User: The surface to be covered here is awkward: helices with a greasy face rich in phenylalanine and methionine, edged by charged arginine and glutamate. A binder has to bury the first without stranding the second. The target is an SCP2 domain-containing protein from Chloroflexota, and the starting binder is an antibody Fv, with heavy chain HC and light chain LC.
Target sequence: MAIFNSADHLYSILHLVFEEVRAVPEQIETFTHSNLVIRIRTLEPEAEILLDGRQPPLEVFYGERPGKANLEITLPANLLHAIWLGEERASNAFFSGKIKTKGNFTKAMQLMDLFRECERVYPQIAAKQNLV
Starting sequences: VH: EVKLVESGGGLGQPGGSLRLSCATSGFTFSDAAMNWARQPPGKALEWLGFIQSKKHGETTEYSASVKGRFTISRDNSQGILYLQMNTLRAEDSATYYCARLYDESFDYWGQGTSVTVSS VL: DVLMTQTPLSLPVSLGDQASISCRFSQSSLGSSSNNQPEWYLQKSGQSPKLLIYKTSNRASGVPDRFSGSGSGTDFTLKISRVEAEDLGVYYCFQLFFPFMTFGGGTKLEIK

A model of the two together, with the target as the first chain:
Amino acid sequence: MAIFNSADHLYSILHLVFEEVRAVPEQIETFTHSNLVIRIRTLEPEAEILLDGRQPPLEVFYGERPGKANLEITLPANLLHAIWLGEERASNAFFSGKIKTKGNFTKAMQLMDLFRECERVYPQIAAKQNLV
Amino acid sequence: EVKLVESGGGLGQPGGSLRLSCATSGFTFSDAAMNWARQPPGKALEWLGFIQSKKHGETTEYSASVKGRFTISRDNSQGILYLQMNTLRAEDSATYYCARLYDESFDYWGQGTSVTVSS
Amino acid sequence: DVLMTQTPLSLPVSLGDQASISCRFSQSSLGSSSNNQPEWYLQKSGQSPKLLIYKTSNRASGVPDRFSGSGSGTDFTLKISRVEAEDLGVYYCFQLFFPFMTFGGGTKLEIK
Repeated sequence: MAIFNSADHLYSILHLVFEEVRAVPEQIETFTHSNLVIRIRTLEPEAEILLDGRQPPLEVFYGERPGKANLEITLPANLLHAIWLGEERASNAFFSGKIKTKGNFTKAMQLMDLFRECERVYPQIAAKQNLV
Repeated sequence: EVKLVESGGGLGQPGGSLRLSCATSGFTFSDAAMNWARQPPGKALEWLGFIQSKKHGETTEYSASVKGRFTISRDNSQGILYLQMNTLRAEDSATYYCARLYDESFDYWGQGTSVTVSS
Repeated sequence: DVLMTQTPLSLPVSLGDQASISCRFSQSSLGSSSNNQPEWYLQKSGQSPKLLIYKTSNRASGVPDRFSGSGSGTDFTLKISRVEAEDLGVYYCFQLFFPFMTFGGGTKLEIK
């Protein structure tokens, strides 16, 4: 059962999430000082965002974007939803093969603060947007 | 009946190479994610890396301590897991274990094979 | 960056004692702000590690009920209610982290 109706629907939700995350920049300093550029691709719907961790404030770009990223992560959109609701652990999804990755992940630990903040804010946003 | 048996350990030289094997039986090897870990004499266990099942693309990840020097591969037709160890260092001296990852746990381990890198 | 700290390093006991081993995480697992879910392994001298506890508190098959795991957030404990000789060895906590896995530093359970 698809949670997100379209890429534009997903982008609108992600925008709400990342605006709240940006509001507390000290909680994501590990990522915004990591010098990493991360691409996240979803399936069902197909969508793409780019997370710029080279300097604060956090910048997020929505839609297909040319160029290389240090890390690329591909997962179903419903899985991202489940992870940010705390219903699925990202580590479990990765090691079971549900998340596809490309690039140098020795520094992927620097995403932990950012994703933790997404998980903190997402449940309330999802409830207000009737995704739960 | 799941069995994992490591082999290929022995004496290595700094800067040299060794290749370890892990022969498996008692399960469908190609369906399993597989791991290498090591334990230096008198020290803690250290995870080294894993390789995904065939279905999930056989992608690999490595700990920072060995990335760029070690390579994990698998022969799904023979049910054998490999660890290619290049650019050996004295700190690579350890007992090396292969282990199967199932439902987030290492449910089966081999007996280990010892590697000594002399200076 | 140490992700997990296991204490004590050595735990001398008498047979029949209660033993308690701690595992503390520097942060939560990626993808769940409330849930580290460590596993516990026992490695007896000269042997491979064996799984005791998975997902914080579930005993693996064949593990006696004198072993119990507990904890939440960043602080976790393995307890042995009455230590027997077969329980001696080194205990490791273990966690899957995206994209790595890590063992704690180990706790040697040994006779006084």
Residue numbers simply count along each chain. What holds the starting complex together?

Expert: Structures and binding changes alike are computed, from a model that judges predicted interfaces; nothing here is measured. In the starting model, HC F50 in CDR-H2 and HC L101 in CDR-H3 lie against target F95, and F50 also covers target F94. From CDR-L3, LC F98, P99 and F100 cover more of the greasy face, including target F94, F105 and M109. Around the edge, HC E104 hydrogen-bonds to target N92, LC S29 and Q37 to target R89, and the backbones of LC S32 and S33 to target E119.

User: The first candidate carries HC L101V and LC Q95N. One is in CDR-H3, the other in CDR-L3. What happens?

Expert: HC L101V plus LC Q95N is predicted to bind more weakly, so the parent stays. L101 packs against target F95, while Q95 only grazes target R89. The variant has no reliable modelled placement, so its new contacts can't be read. Valine is shorter than leucine and may cover F95 less well, but the pairing leaves the blame unassigned.

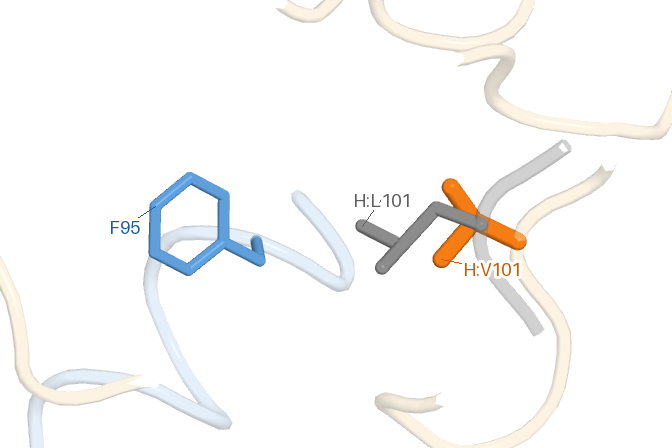
Close-up of HC L101V, with the old side chain gray, the new one orange and target F95 blue. Only one of the repeated predictions is pictured each time, with dashes for its possible hydrogen bonds; the discussion ignores those that don't recur across predictions.

User: Next, LC S29Y in CDR-L1 with LC F100K in CDR-L3?

Expert: The modelled interaction gets weaker with S29Y and F100K, and the parent is kept. S29 hydrogen-bonds to target R89, and F100 rests on target T106 and M109. The model doesn't settle on a dependable pose for the pair. A likely problem is lysine's charge replacing a greasy ring beside M109, though S29Y may contribute too.

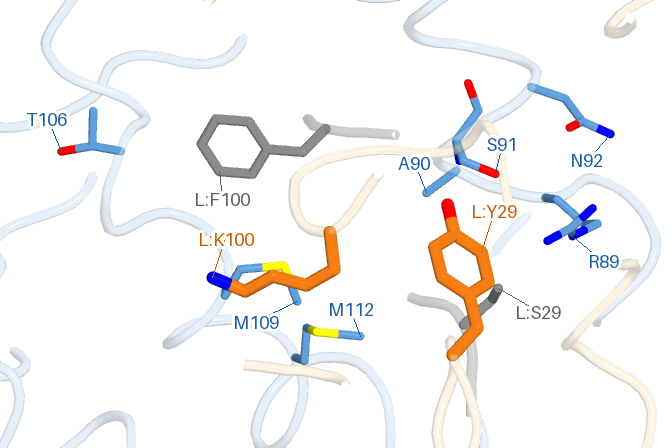
Close-up of LC S29Y and F100K laid onto the earlier design's pose, with target residues including R89, T106 and M109.

User: What about LC S29T with LC S34Y, both in CDR-L1?

Expert: S29T plus S34Y is predicted to bind more tightly and becomes the new parent. S34 has no steady target contact, whereas Y34 packs on target I83, A90, M112, F115 and E119. T29 loses the hydrogen bond to R89, and HC E104 loses its own to N92. The large aromatic ring probably helps by covering more surface, but the two mutations aren't separated.

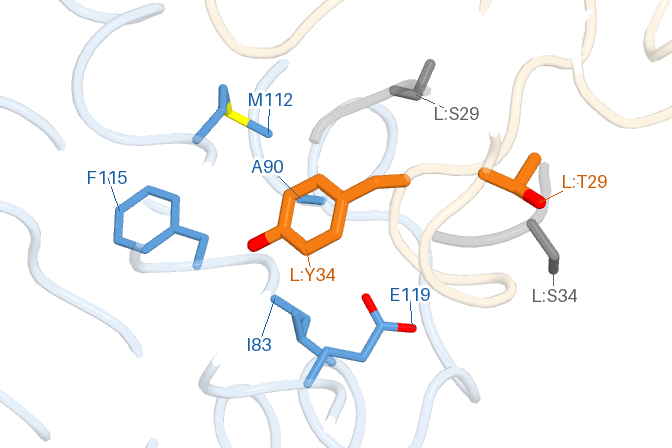
Close-up of LC S34Y and S29T, the old binder laid onto the new pose, with target I83, A90, M112, F115 and E119.

User: From that parent, HC F50G in CDR-H2 and LC Y34L?

Expert: F50G with Y34L is predicted to be very harmful, so neither goes forward. F50 packs on target F94 and F95, and Y34 makes the contacts it has just gained. No replacement contacts can be trusted in the resulting model. Glycine has no side chain to cover the two phenylalanines, which is a plausible cause, but Y34L changes at the same time.

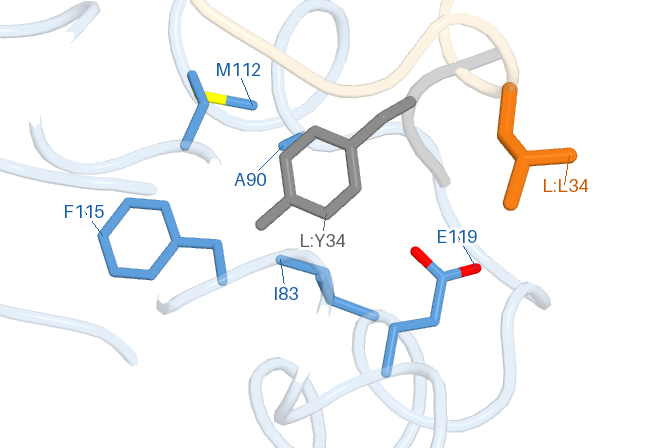
Close-up of LC Y34L laid onto the earlier design's pose, with target I83, A90, M112, F115 and E119.

User: And LC G31K with LC Y34N, again in CDR-L1?

Expert: This pair is expected to reduce affinity sharply, and the parent stands. The whole pose shifts. N34 loses steady contact with the target, while K31 moves from the fringe of E119 to the fringe of R116. LC F98 gains packing on S91, A108 and M112, but HC H56 loses its hydrogen bond to the backbone of S96. Lysine near R116 puts two positive charges close together, a possible cost that can't be isolated from Y34N.

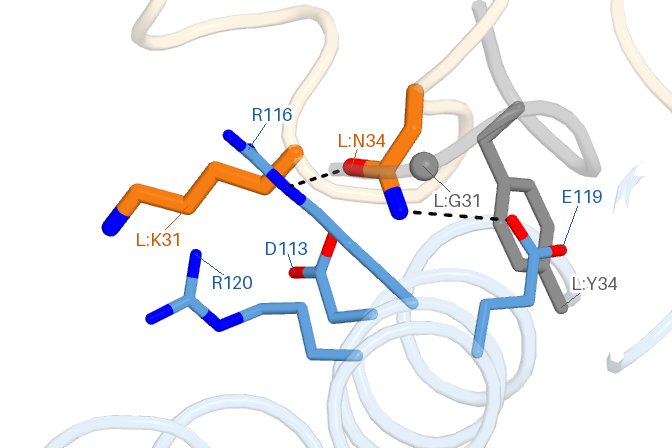
Close-up of LC Y34N and G31K, the old binder laid onto the new pose, with target D113, R116, E119 and R120.

User: Now three changes in CDR-L3: LC F97L, F98Y and F100Y?

Expert: The modelled interaction gets much weaker, and the parent is retained. F97 only brushes target S91 and F95, but F98 packs on F94, I99, T101 and F105, and F100 on M109. The model offers no firm arrangement for the new side chains. Tyrosine keeps the ring but adds a polar hydroxyl, which may sit poorly in such greasy surroundings. Which of the three matters most is unknown.

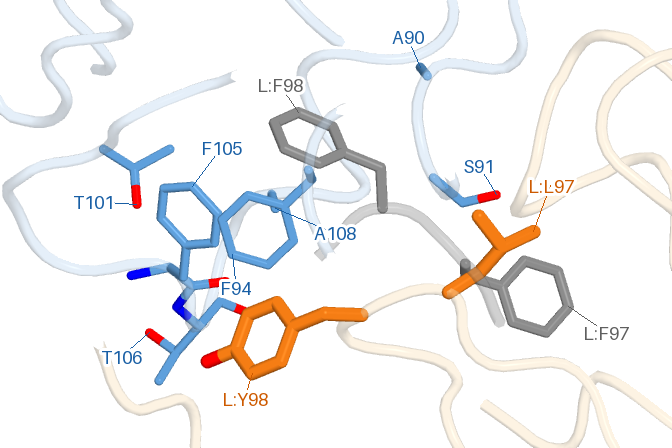
Close-up of LC F98Y and F97L laid onto the earlier design's pose, with target residues including S91, F94 and F105.

User: The next candidate has HC F106L, at the far end of CDR-H3, and LC T29S, which restores the original serine. What does the model say?

Expert: F106L plus T29S is expected to enhance affinity, and it becomes the parent. Neither position has steady target contact before or after. Elsewhere, HC E104 regains its hydrogen bond to target N92, while the backbone of HC H56 loses one to K100. These contacts don't really explain the gain, and the two mutations can't be told apart.

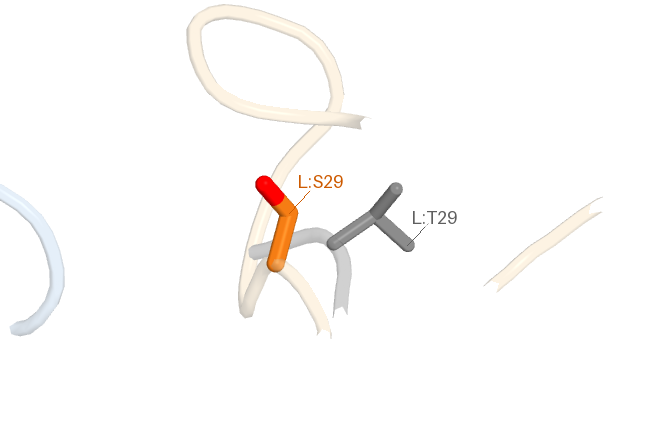
Close-up of LC T29S, with no target residue close enough to be drawn.

User: HC F50I with LC S32Q?

Expert: F50I and S32Q together are predicted to bind far more weakly, so the parent is unchanged. F50 covers target F94 and F95. The side chain of S32 hydrogen-bonds to the backbone of G86, and its own backbone bonds to E119. What replaces these contacts is unclear, as the modelled pose is unreliable. Isoleucine is greasy but lacks an aromatic ring, and glutamine is bulkier than serine; either could contribute.

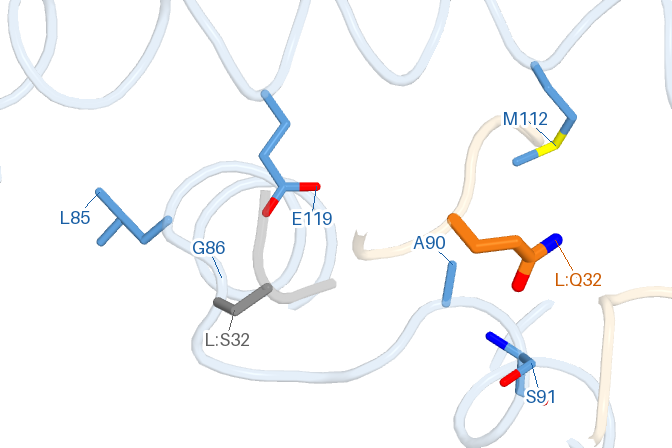
Close-up of LC S32Q laid onto the earlier design's pose, with target residues including G86, S91 and E119.

User: Back in CDR-L3, LC L96W, F98M and P99V together?

Expert: That triple is predicted to be severely harmful, and the parent remains. L96 packs on target F95, F98 on I73, F94 and T101, and P99 on F94, F105 and A108. With the new pose uncertain, only the old contacts can be described. All three replacements are greasy, so lost hydrophobicity is a poor explanation; changed size and shape seem likelier, with no single culprit.

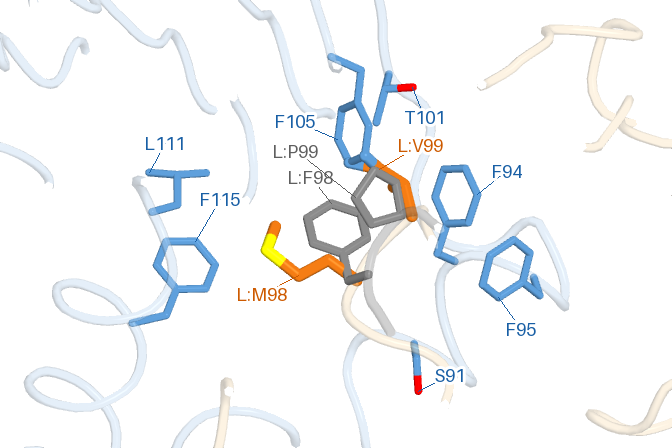
Close-up of LC F98M and P99V, with target residues including F94, F95 and F105.

User: Another light-chain triple: LC Y34N, P99L and F100I?

Expert: This one is predicted to bind more tightly, and it becomes the parent. N34 merely grazes R89, A90 and M112, giving up most of the tyrosine's packing. L99 keeps target F94 and F105 and exchanges A108 for M109, while I100 touches M109 only lightly. On the heavy chain, A33 and Q52 now pack on F95, and H56 on S96. HC E104 loses a hydrogen bond to N92. Leucine's greasy side chain suits its neighbors, but the gain belongs to the combination.

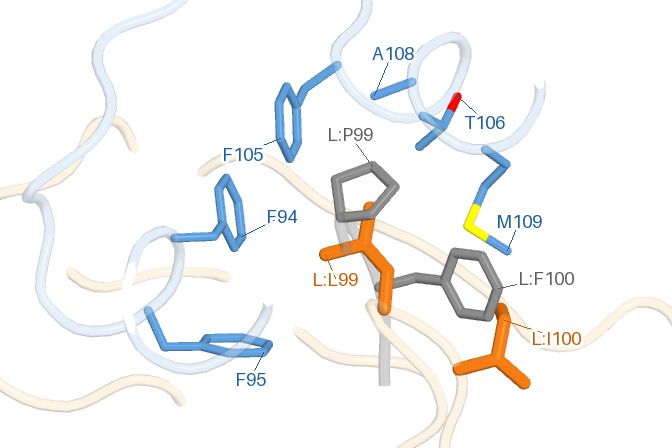
Close-up of LC P99L and F100I, with target residues including F94, F105 and M109.

User: HC L101A with LC G31Y?

Expert: The pair is predicted to bind much more weakly, leaving the parent in place. A101 scarcely reaches target F95, where L101 packs. Y31 does gain packing on M112, F115 and R116, yet HC F50 loses F94 and HC Q52 loses its hydrogen bond to the backbone of F94. Alanine is probably too small to cover F95, though Y31 may also play a part in the loss.

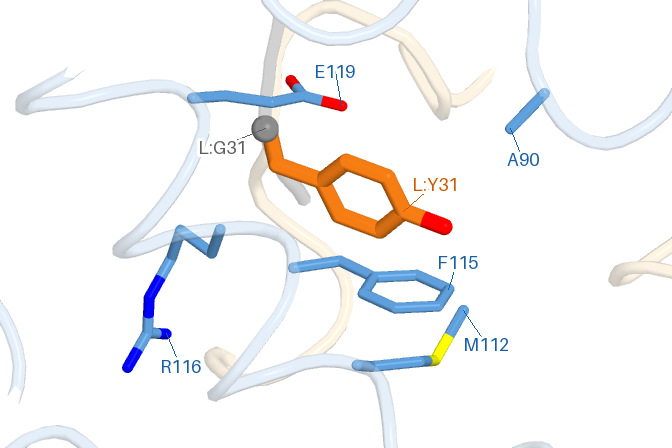
Close-up of LC G31Y, with target A90, M112, F115, R116 and E119.

User: HC F50G again, now with LC L30F and G31P in CDR-L1?

Expert: A large loss of affinity is expected, and the parent holds. F50 packs on F94 and F95, L30 on M112, and G31 lies at the edge of R116 and E119. The variant's contacts can't be resolved with confidence. Removing the F50 side chain is again a plausible cause, but two loop changes come with it.

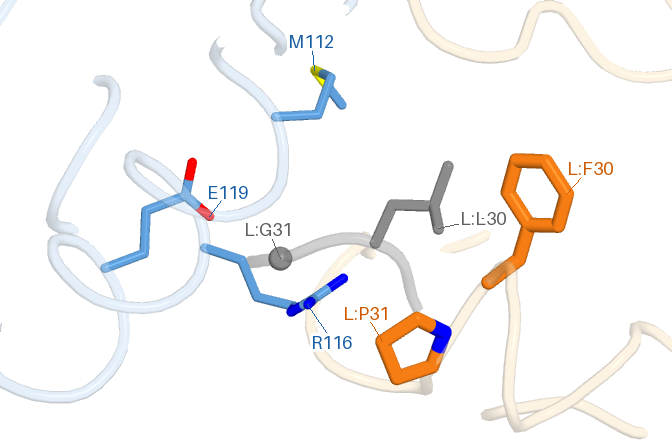
Close-up of LC L30F and G31P laid onto the earlier design's pose, with target M112, R116 and E119.

User: On the heavy chain alone, H56E in CDR-H2 and E104Q in CDR-H3?

Expert: H56E plus E104Q is predicted to be harmful, so the parent is kept. E56 gains a salt bridge with target K100 and still bonds to the backbone of G97, but no longer contacts S96. Q104 hydrogen-bonds to S91 and N92, but the salt bridge from E104 to R89 is gone. Neutral glutamine can't replace that charge pairing, which may outweigh the new one at K100.

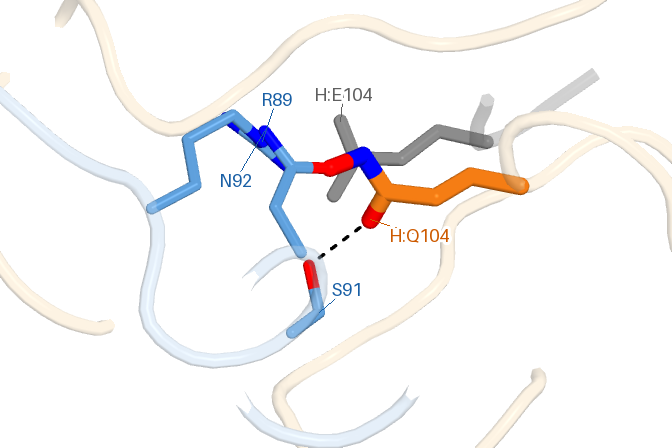
Close-up of HC E104Q, with target R89, S91 and N92.

User: HC H56R with LC S32I?

Expert: The modelled interaction gets far weaker, and the parent stays. H56 hydrogen-bonds to the backbone of target S96 and packs on S96 and G97; S32 bonds to E119 through both backbone and side chain. No new contacts can be assigned reliably. Isoleucine's side chain can't hydrogen-bond to E119, a likely cost, while the larger, charged arginine may add its own.

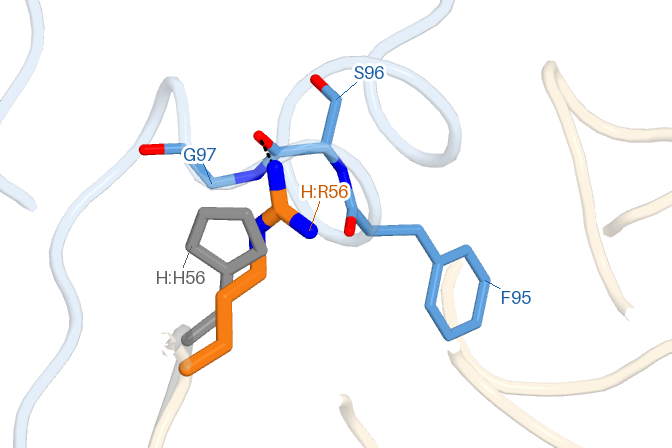
Close-up of HC H56R, with target F95, S96 and G97.

User: And HC L101E with LC G31Y?

Expert: L101E and G31Y are predicted to bind much more weakly together, so the parent is not replaced. L101 packs on target F95, and G31 sits loosely near R116 and E119. The model reaches no clear pose for this variant. A charged glutamate is a poor match for a phenylalanine ring, though G31Y prevents a clean verdict.

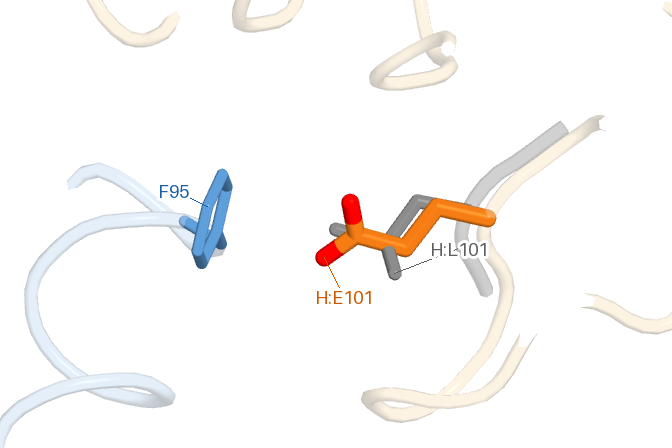
Close-up of HC L101E laid onto the earlier design's pose, with target F95.

User: Which design is the overall best, and how does it differ from the start?

Expert: It is the parent created by LC Y34N, P99L and F100I. Relative to the start it carries HC F106L and LC S34N, P99L and F100I, and it is predicted to bind far more tightly, with moderate confidence in its modelled interface.
Final sequences: VH: EVKLVESGGGLGQPGGSLRLSCATSGFTFSDAAMNWARQPPGKALEWLGFIQSKKHGETTEYSASVKGRFTISRDNSQGILYLQMNTLRAEDSATYYCARLYDESLDYWGQGTSVTVSS VL: DVLMTQTPLSLPVSLGDQASISCRFSQSSLGSSNNNQPEWYLQKSGQSPKLLIYKTSNRASGVPDRFSGSGSGTDFTLKISRVEAEDLGVYYCFQLFFLIMTFGGGTKLEIK

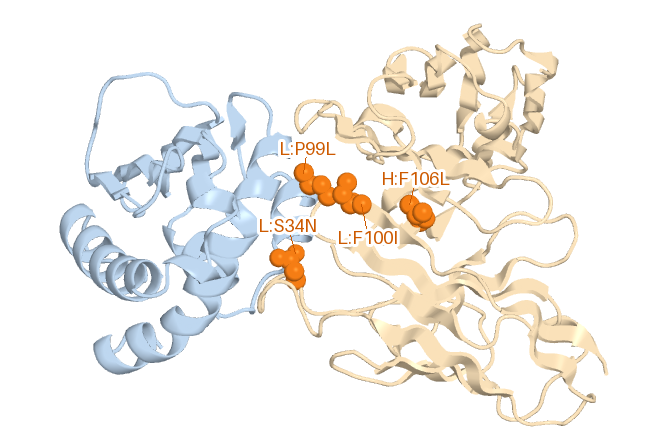
The whole final complex, target pale blue and binder pale orange, with side chains that differ from the start as orange spheres.

User: So what does this target want from a binder?

Expert: The predictions favor a greasy core with a precise polar rim. For target F94 and F95, they favor phenylalanine at HC 50 and leucine at HC 101: every replacement tried at either position weakens the modelled interaction, though always alongside another mutation. In CDR-L3, phenylalanine at LC 98 looks preferable to tyrosine or methionine, again judged only from combinations. Leucine at LC 99 and isoleucine at LC 100 work as part of the winning set, while lysine or tyrosine at 100 appears only in weaker candidates.

At the rim, an acidic HC E104 suits target R89, HC H56 suits the S96 and G97 stretch better than glutamate or arginine seems to, and a small, polar LC S32 suits E119. LC G31 is best left alone on this evidence, since lysine, tyrosine and proline all occur in weaker candidates. LC 34 depends on context: tyrosine and asparagine each feature in an improvement, and asparagine also in a failure. The main things to avoid are shrinking or charging the side chains over F94 and F95, and trading the rim's hydrogen bonds for bulk. Extra contacts alone are no guarantee, as LC G31Y shows when paired with HC L101A.